A methionine sat in the middle of the site on the co-chaperone HscB homolog from Azotobacter vinelandii, on a helical surface where hydrophobic side chains gave way to charged ones. The binder facing it was a 121-residue nanobody. All structures and binding effects described here were predicted, and none was measured.

Target sequence: MGNASHFALFDLEPDFRLDQDRLAVRYRELVRRVHPDRFAGAPEREQRLALEEAARLNEAYQTLKSPSQRARYLLSLQGEELSQETTVQDPAFLMQQMELREELQELQDSADLAGVARFKRRLVQDQEQLNEGFAACWADPRRRDEAERLARRMQFLDKLFAEVRQLEERLDD

Starting nanobody: QVQLVESGGGMVQPGGSLRLSCAASGFSMSNYDMSWVRRAPGKGPEWVSTINRKGSTTSYADSVKGRFTISRDNAKNTLYLQMNSLKPEDTALYYCARTPSDLDPDDDIHWGQGTQVTVSS

The two are predicted to dock like this:
């Protein structure tokens, strides 16, 4: 491929487990080389190429930095057949989504800041458990369907966590 | 904005039948898998049935298999649940739910206010 994968940009092997410190260090090194300040006197073409590379590095970094985005990216590299007709395979997850959304709505309606804090802590534990589960499933090529289901749960919990943080900030005002 | 409005509930004797409808607005139902979920008094939500966006694949909870039939009419933007051979255990508030689209990471689950089904003699 003419474009390197996100992992290759940072000199990393494609895997769910990665060294976060190495990723951050490598990103900072690469982004400095293309920082707009270094190209202020350069021809317009060089300035444009530097901006394009900085955007590419940032996108790759944000994807790999997040466990849920990293999981989704790894699945996309395998060329999954997600475009085919999908059989509903996770009614327990659907029920979990309803229950968590109802609980969050109740906390918001009652302005229960202490309850929000407890809810947030539970979500962190759930996120950690899902990350470990995905790592185990990804290590086994025969468990890709399970890995996909876990990645969808990871995405949901990240979105929900962000909403809980926003609610917490509003109530702490 | 996404709205789901359930209807068709009511009181019926054991062995009777009801047909639930869910009118969807604010989105095209043809892009989403859809589900029925129920909540019996004092209990948490229970999954009942799911139908994929094309209507070619359906699934059912064991407790309703053979008695309930999920269907959809994408042209009318409407989801249905045909309920036959109703039992007192089927008494619940029934919700229509939209499964989040896998094409939009910011999408979320949506459900309506529900329609009450009461099965009693």
């Amino acid at each position: 491929m003419g474009n390197a994968s996100h992992f290759a940009l940072f000199d990393l092997e494609p895997d769910f487990r990665l060294d976060q410190d190495r990723l951050a260090v490598r990103y900072r090194e690469l982004v400095r080389r293309v920082h707009p300040d270094r190209f202020a006197g350069a021809p317009e073409r060089e300035q444009r190429l530097a901006l394009e590379e900085a955007a590419r590095l940032n996108e790759a970094y944000q994807t790999l930095k997040s466990p849920s985005q990293r999981a989704r990216y790894l699945l996309s590299l395998q060329g999954e057949e997600l475009s085919q007709e999908t059989t509903v395979q996770d009614p327990a997850f659907l029920m979990q989504q309803m229950e968590l959304r109802e609980e969050l709505q109740e906390l918001q309606d009652s302005a229960d800041l202490a309850g929000v804090a407890r809810f947030k802590r539970r979500l962190v534990q759930d996120q950690e458990q899902l990350n470990e589960g995905f790592a185990a499933c990804w290590a086994d090529p025969r468990r890709r369907d399970e890995a996909e289901r876990l990645a969808r749960r990871m995405q949901f919990l990240d979105k929900l966590f962000a909403e809980v943080r926003q609610l917490e900030e509003r109530l702490d005002d | 904005q996404v709205q789901l409005v359930e209807s068709g509930g009511g009181m019926v004797q054991p062995g009777g039948s009801l047909r639930l409808s869910c009118a969807a607005s604010g989105f095209s139902m043809s892009n989403y898998d859809m589900s029925w979920v129920r909540r019996a008094p004092g209990k948490g939500p229970e999954w009942v049935s799911t139908i994929n966006r094309k209507g070619s694949t359906t699934s059912y909870a064991d407790s309703v298999k053979g008695r309930f039939t999920i269907s959809r009419d994408n042209a009318k933007n409407t989801l249905y649940l045909q309920m036959n051979s109703l039992k007192p255990e089927d008494t619940a508030l029934y919700y229509c739910a939209r499964t989040p689209s896998d094409l939009d990471p910011d999408d979320d689950i949506h459900w309506g206010q529900g329609t009450q089904v009461t099965v009693s003699s």

Residues were numbered sequentially along each chain, without an antibody numbering scheme. That methionine, the target's Met98, lay against the nanobody's Val37, Ile109 and Trp111, while framework residues Pro45 and Trp47 covered the target's Met95. Around this patch, the nanobody's Arg39, Asp102 and Asp108 formed salt bridges with the target's Glu102, Arg152 and Arg101, respectively. Each variant was made from, and compared with, the working design, meaning the best one up to that point.

Isoleucine 109 to valine, in CDR3, was predicted to be an affinity-neutral change. Valine is a carbon shorter but still branched and hydrophobic, and it reached the same target residues, Leu94, Gln97 and Met98. The starting nanobody remained the working design.

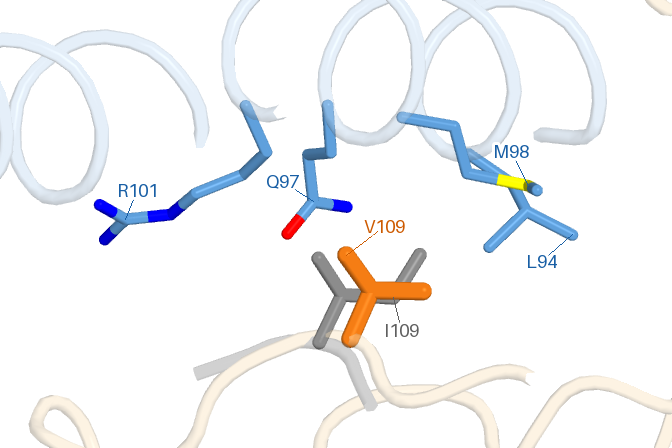
Isoleucine 109 (gray) to valine (orange), with the target's Leu94, Gln97, Met98 and Arg101 in blue. These views use one predicted model apiece and draw its polar contacts as dashes; the text goes by what most predictions agree on, which may be fewer bonds.

Leucine 103 to tryptophan, also in CDR3, nudged predicted affinity up. Leucine had made no consistent contact, whereas tryptophan lay against the target's Arg72, Glu148, Ala151 and Arg152, with a backbone hydrogen bond to Arg72. A broad indole ring can rest along arginine side chains, which may account for the small gain. This variant became the working design.

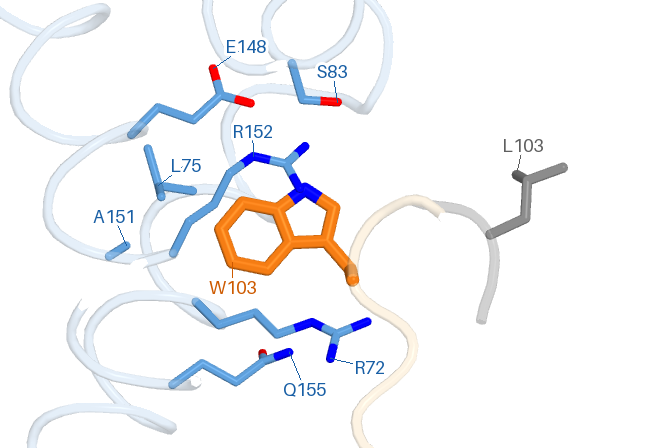
Leucine 103 to tryptophan near the target's Arg72, Glu148, Ala151 and Arg152, with the old binder superimposed on the new pose.

Proline 100 to threonine with tryptophan 103 to glutamate left the modelled grip about as tight as before. In CDR3, Thr100 only grazed the target, much as proline had, and Glu103 gave up the tryptophan's contacts. New hydrogen bonds from the nanobody's Lys54 and Thr57 to the target's Gln84 and Glu85 may have compensated. Neither mutation was kept.

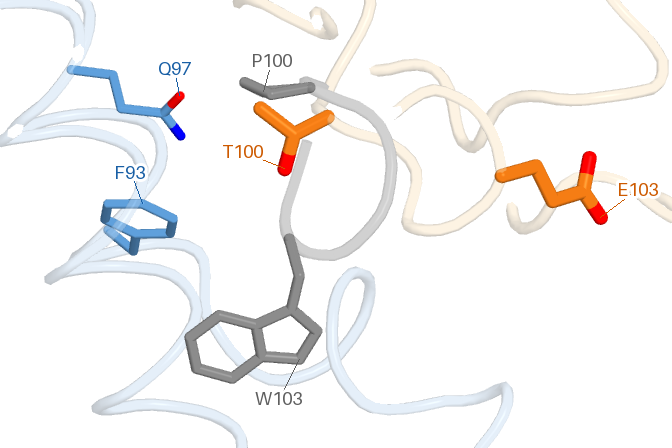
Proline 100 to threonine and tryptophan 103 to glutamate, with the target's Phe93 and Gln97 and the old binder overlaid on the new pose.

Tryptophan 103 to glycine was computed to be neutral for affinity. With the ring gone, the position merely brushed the target's Gln84, while the nanobody's Asp33 picked up the target's Thr86. The tryptophan stayed, although its packing was apparently worth little or was easily replaced.

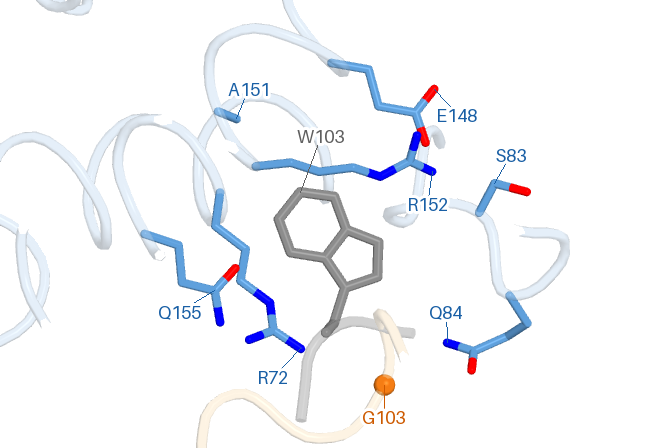
Tryptophan 103 to glycine, beside the target's Arg72, Gln84 and Arg152.

Aspartate 108 to threonine, in CDR3, sent predicted affinity down. Threonine still touched the target's Arg101 and also reached Lys159, but a neutral side chain could not keep the aspartate's salt bridge to Arg101. That loss was the likeliest cause, though backbone hydrogen bonds to Lys159 disappeared as well.

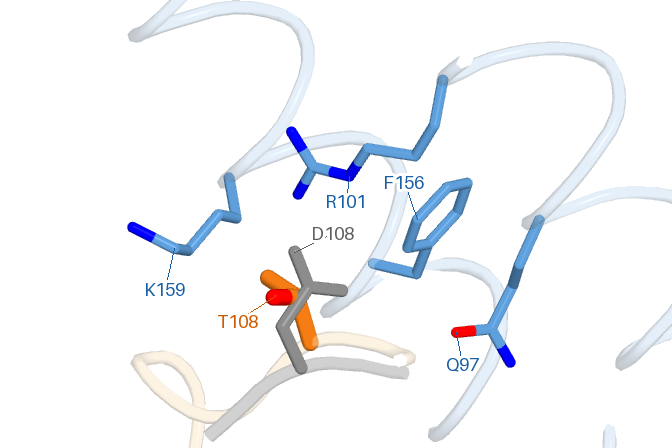
Aspartate 108 to threonine, with the target's Gln97, Arg101, Phe156 and Lys159.

Tryptophan 103 to aspartate with isoleucine 109 to alanine made the modelled grip far looser. The pose shifted, and Asp103 traded the tryptophan's contacts for the target's Gln84. Ala109 still met the target's Gln97 but no longer reached Leu94 or Met98. Lost hydrophobic packing was a plausible cause, but this variant alone could not separate the mutations.

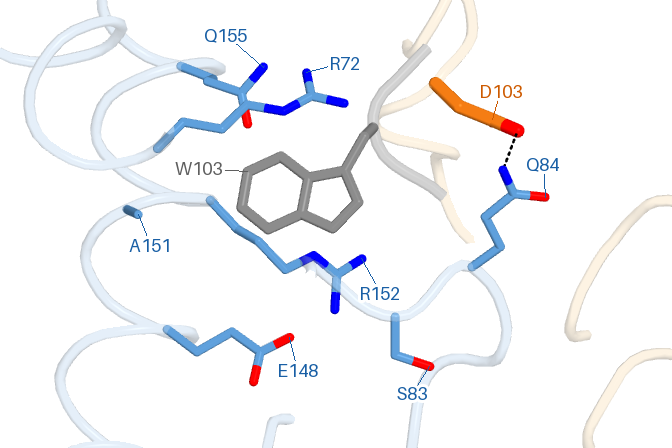
Tryptophan 103 to aspartate, among the target's Arg72, Gln84, Glu148 and Arg152.

Aspartate 107 to glutamate came out as an affinity-neutral change in the prediction. This CDR3 residue held the target's Lys159 through a backbone hydrogen bond, which survived the longer side chain. With the charge also conserved, little changed locally, and the aspartate was retained.

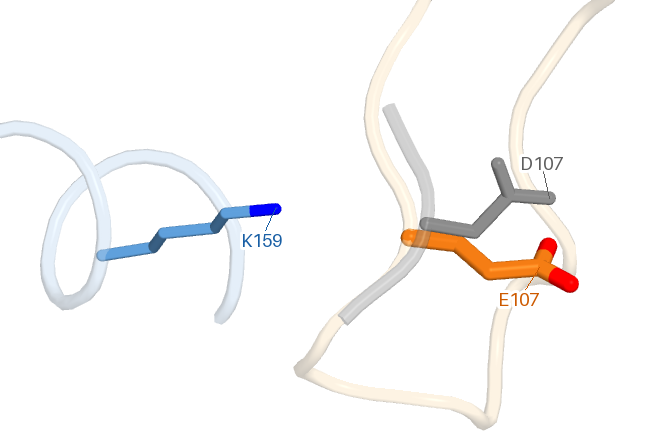
Aspartate 107 to glutamate, next to the target's Lys159.

Tryptophan 103 to aspartate on its own left predicted affinity flat. Asp103 found no lasting partner, the pose shifted, and the backbone hydrogen bonds to the target's Lys159 were lost, all without evident cost. That pointed to alanine 109, alone or in combination, as the source of the earlier large drop.

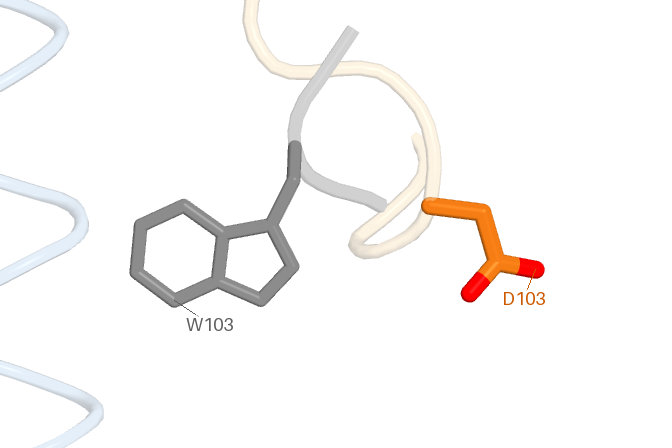
Tryptophan 103 to aspartate, with the old binder superimposed on the new pose and no target residue near enough to draw.

With tryptophan 103 to glutamine, the expected grip was no tighter or looser. Glutamine kept none of the ring's contacts, while the nanobody's Asn52, Lys54 and Ser59 gained contacts along the target's stretch from Gln84 to Val88. Again the interface seemed able to exchange one peripheral contact for another.

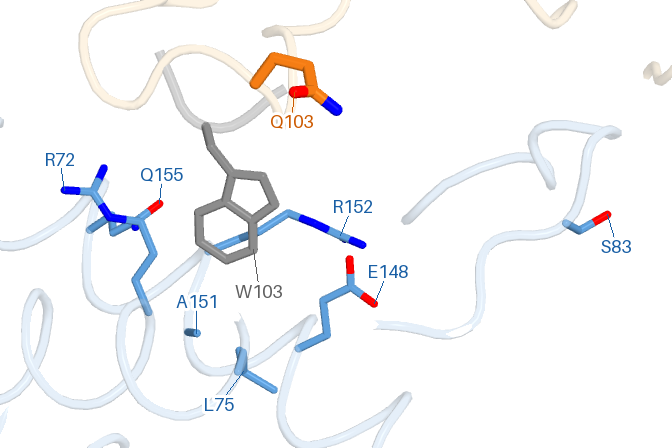
Tryptophan 103 to glutamine, with the target's Arg72, Ala151, Arg152 and Gln155.

Isoleucine 109 to asparagine was predicted to be a strongly affinity-reducing change. Asparagine hydrogen-bonded to the target's Gln97 but let go of Leu94 and Met98, and the salt bridge from the nanobody's Asp102 to the target's Arg152 also broke. Asparagine is close in size to the tolerated valine, so the position probably needed nonpolar bulk, for which a hydrogen bond was a poor substitute.

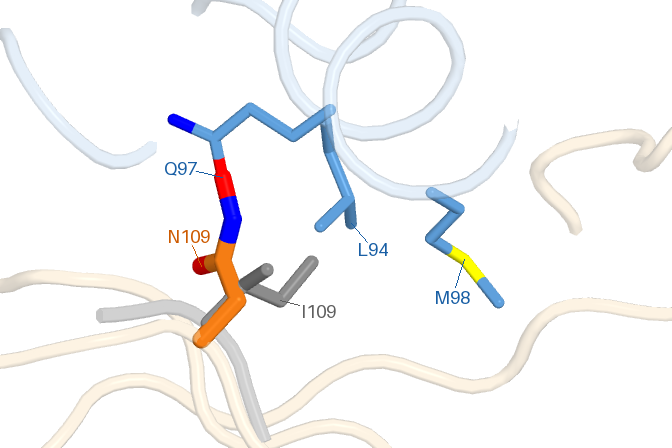
Isoleucine 109 to asparagine, facing the target's Leu94, Gln97 and Met98.

Arginine 53 to phenylalanine in CDR2, with aspartate 104 to threonine in CDR3, brought computed affinity down. Neither position made more than glancing contact before or after. The nanobody's Trp103 lost its packing against the target's Arg72, Ala151 and Arg152, but similar losses had been tolerated, so the contacts neither explained the drop nor singled out a mutation.

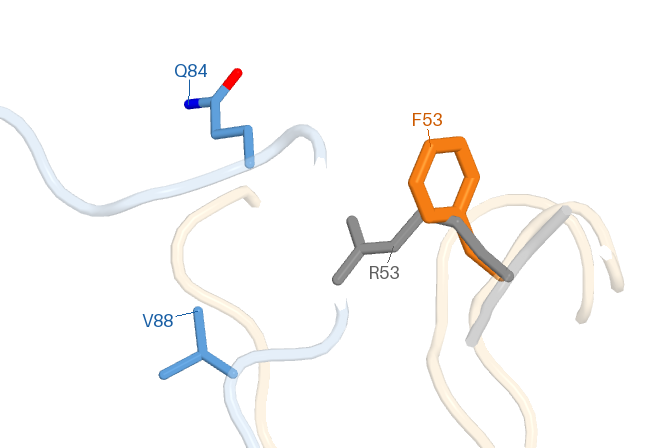
Arginine 53 to phenylalanine, near the target's Gln84 and Val88.

Aspartate 33 to methionine, in CDR1, slightly loosened the predicted grip. Aspartate had only skimmed the target's Val88, whereas methionine settled against Gln84, Thr87 and Val88. Meanwhile, the nanobody's Val37 and Ile109 both came off the target's Met98, so the added packing at the edge may have been paid for at the centre.

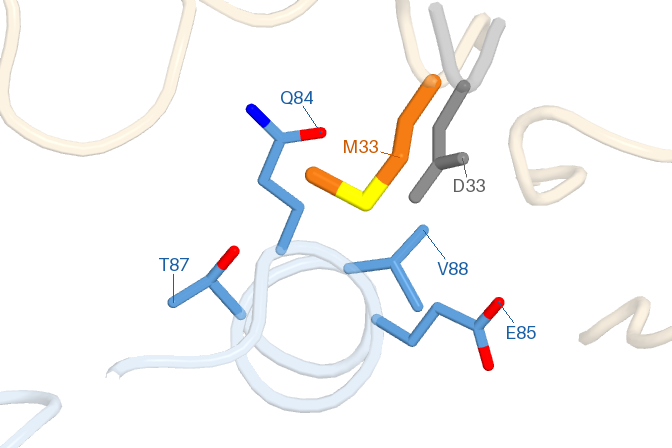
Aspartate 33 to methionine, alongside the target's Gln84, Glu85, Thr87 and Val88.

Serine 35 to phenylalanine, also in CDR1, was modelled as an affinity-reducing change. The ring pressed against the target's Leu94, which serine had scarcely reached. However, the nanobody's Ile109 lost the target's Met98, and Trp103 lost the target's Ala151 and Arg152. So large a side chain beside the central patch may have disturbed how the surfaces fitted.

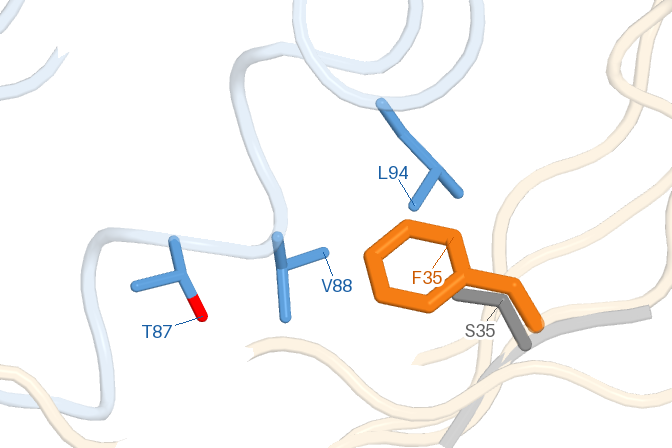
Serine 35 to phenylalanine, with the target's Thr87, Val88 and Leu94.

After tryptophan 103 to serine, computed affinity stayed level. Serine preserved the backbone hydrogen bond to the target's Arg72 but none of the ring's packing. It fared like the replacements that had lost this bond, suggesting that the bond counted for little. The working design still carried tryptophan.

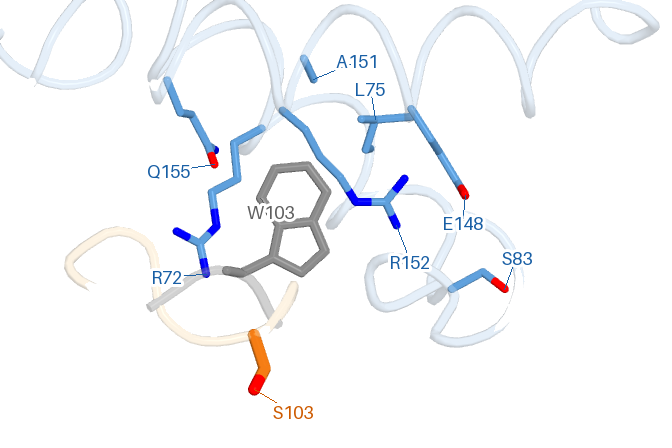
Tryptophan 103 to serine, near the target's Arg72, Glu148, Ala151 and Arg152.

Methionine 29 to leucine in CDR1, with aspartate 106 to glutamate in CDR3, made the predicted grip slightly tighter. Position 29 had no regular target contact in either form, and position 106 stayed just within reach of the target's Lys159. The contacts did not explain the gain, and neither mutation could be credited alone. Both entered the working design.

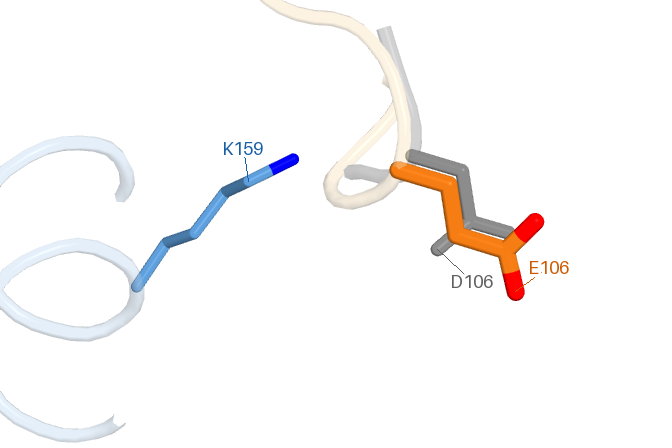
Aspartate 106 to glutamate, beside the target's Lys159.

Threonine 57 to lysine, in CDR2, was an affinity-neutral change by prediction. Lysine formed a salt bridge with the target's Glu85, which threonine had only brushed, but the nanobody's Asn52 lost its hydrogen bond to that same glutamate. One polar interaction seemed to have replaced another, and the lysine was not kept.

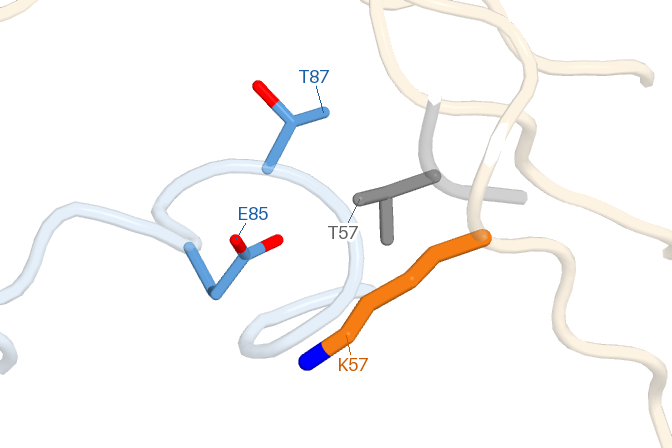
Threonine 57 to lysine, with the target's Glu85 and Thr87.

Serine 101 to aspartate, in CDR3, moved predicted affinity plainly up. Serine had had no stable target contact, and aspartate only grazed the target's Gln84. Its neighbour Asp102, however, gained packing against the target's Phe93 and a hydrogen bond to Gln97. The benefit was probably indirect, arising from how the loop sat, and the mutation was carried forward.

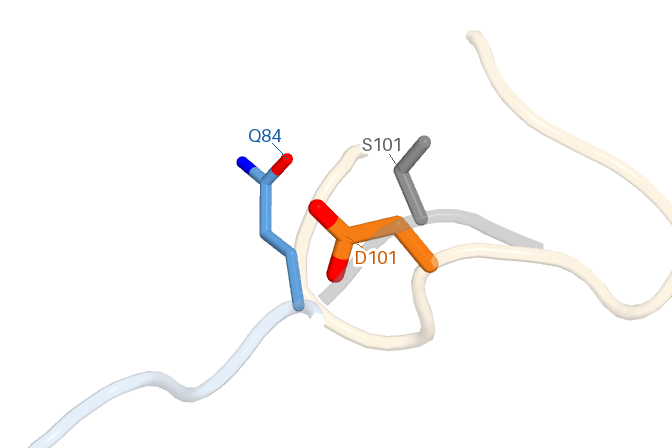
Serine 101 to aspartate, near the target's Gln84.

Isoleucine 109 to valine, repeated in this new background, left the modelled grip essentially unchanged. Valine again covered the target's Leu94, Gln97 and Met98, consistent with either branched hydrophobic residue being sufficient. Isoleucine stayed.

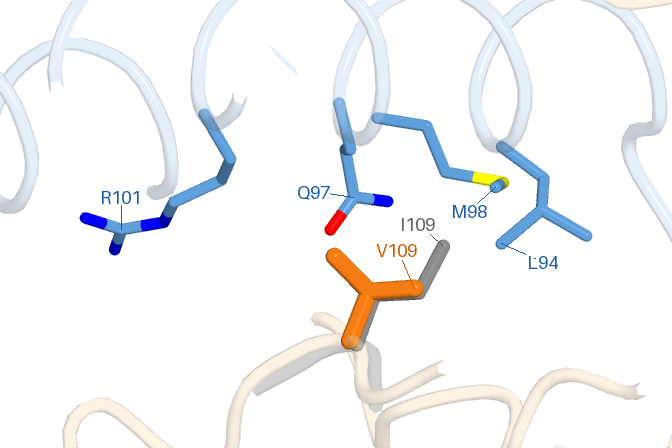
Isoleucine 109 to valine, against the target's Leu94, Gln97, Met98 and Arg101.

The best design overall combined methionine 29 to leucine, serine 101 to aspartate, leucine 103 to tryptophan and aspartate 106 to glutamate. It was predicted to bind far better than the starting nanobody, and its interface was modelled with confidence.

Final nanobody: QVQLVESGGGMVQPGGSLRLSCAASGFSLSNYDMSWVRRAPGKGPEWVSTINRKGSTTSYADSVKGRFTISRDNAKNTLYLQMNSLKPEDTALYYCARTPDDWDPEDDIHWGQGTQVTVSS

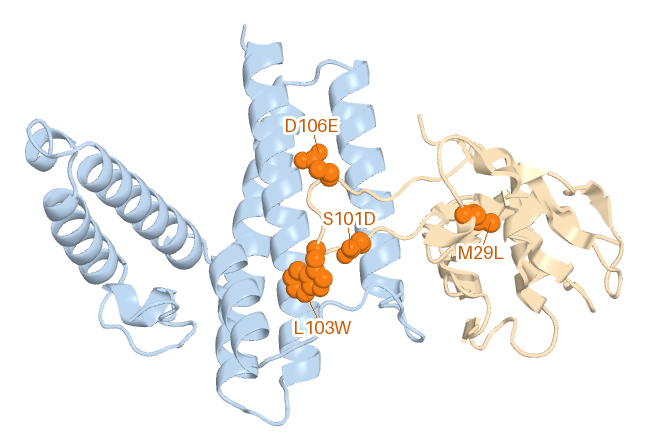
The whole final complex, with the target in pale blue, the nanobody in pale orange and the side chains that differ from the start as orange spheres.

For this target, the predictions favored a binder that covered the helical patch of Leu94, Met95 and Met98 with hydrophobic side chains. The clearest preference was at nanobody position 109, where isoleucine or valine served. Framework residues Val37, Pro45, Trp47, Tyr95 and Trp111 completed the cover, though none was mutated. Around it, the predictions favored complementary charge, especially an aspartate at 108 opposite the target's Arg101. The nanobody's Arg39 and Asp102 also held salt bridges, to the target's Glu102 and Arg152, but were not tested directly.

Farther out in CDR3, the predictions favored aspartate at 101 and, mildly, tryptophan over leucine at 103, a position that also accepted small, polar and acidic residues. Leu29 and Glu106 were supported only as a pair. The changes to avoid were a polar or, probably, very small residue at 109, loss of the charge at 108, added bulk at 35 and to a lesser degree at 33, and Phe53 combined with Thr104. Extra contacts with the target's loop around Gln84 and Glu85 were not in themselves a sign of better predicted binding.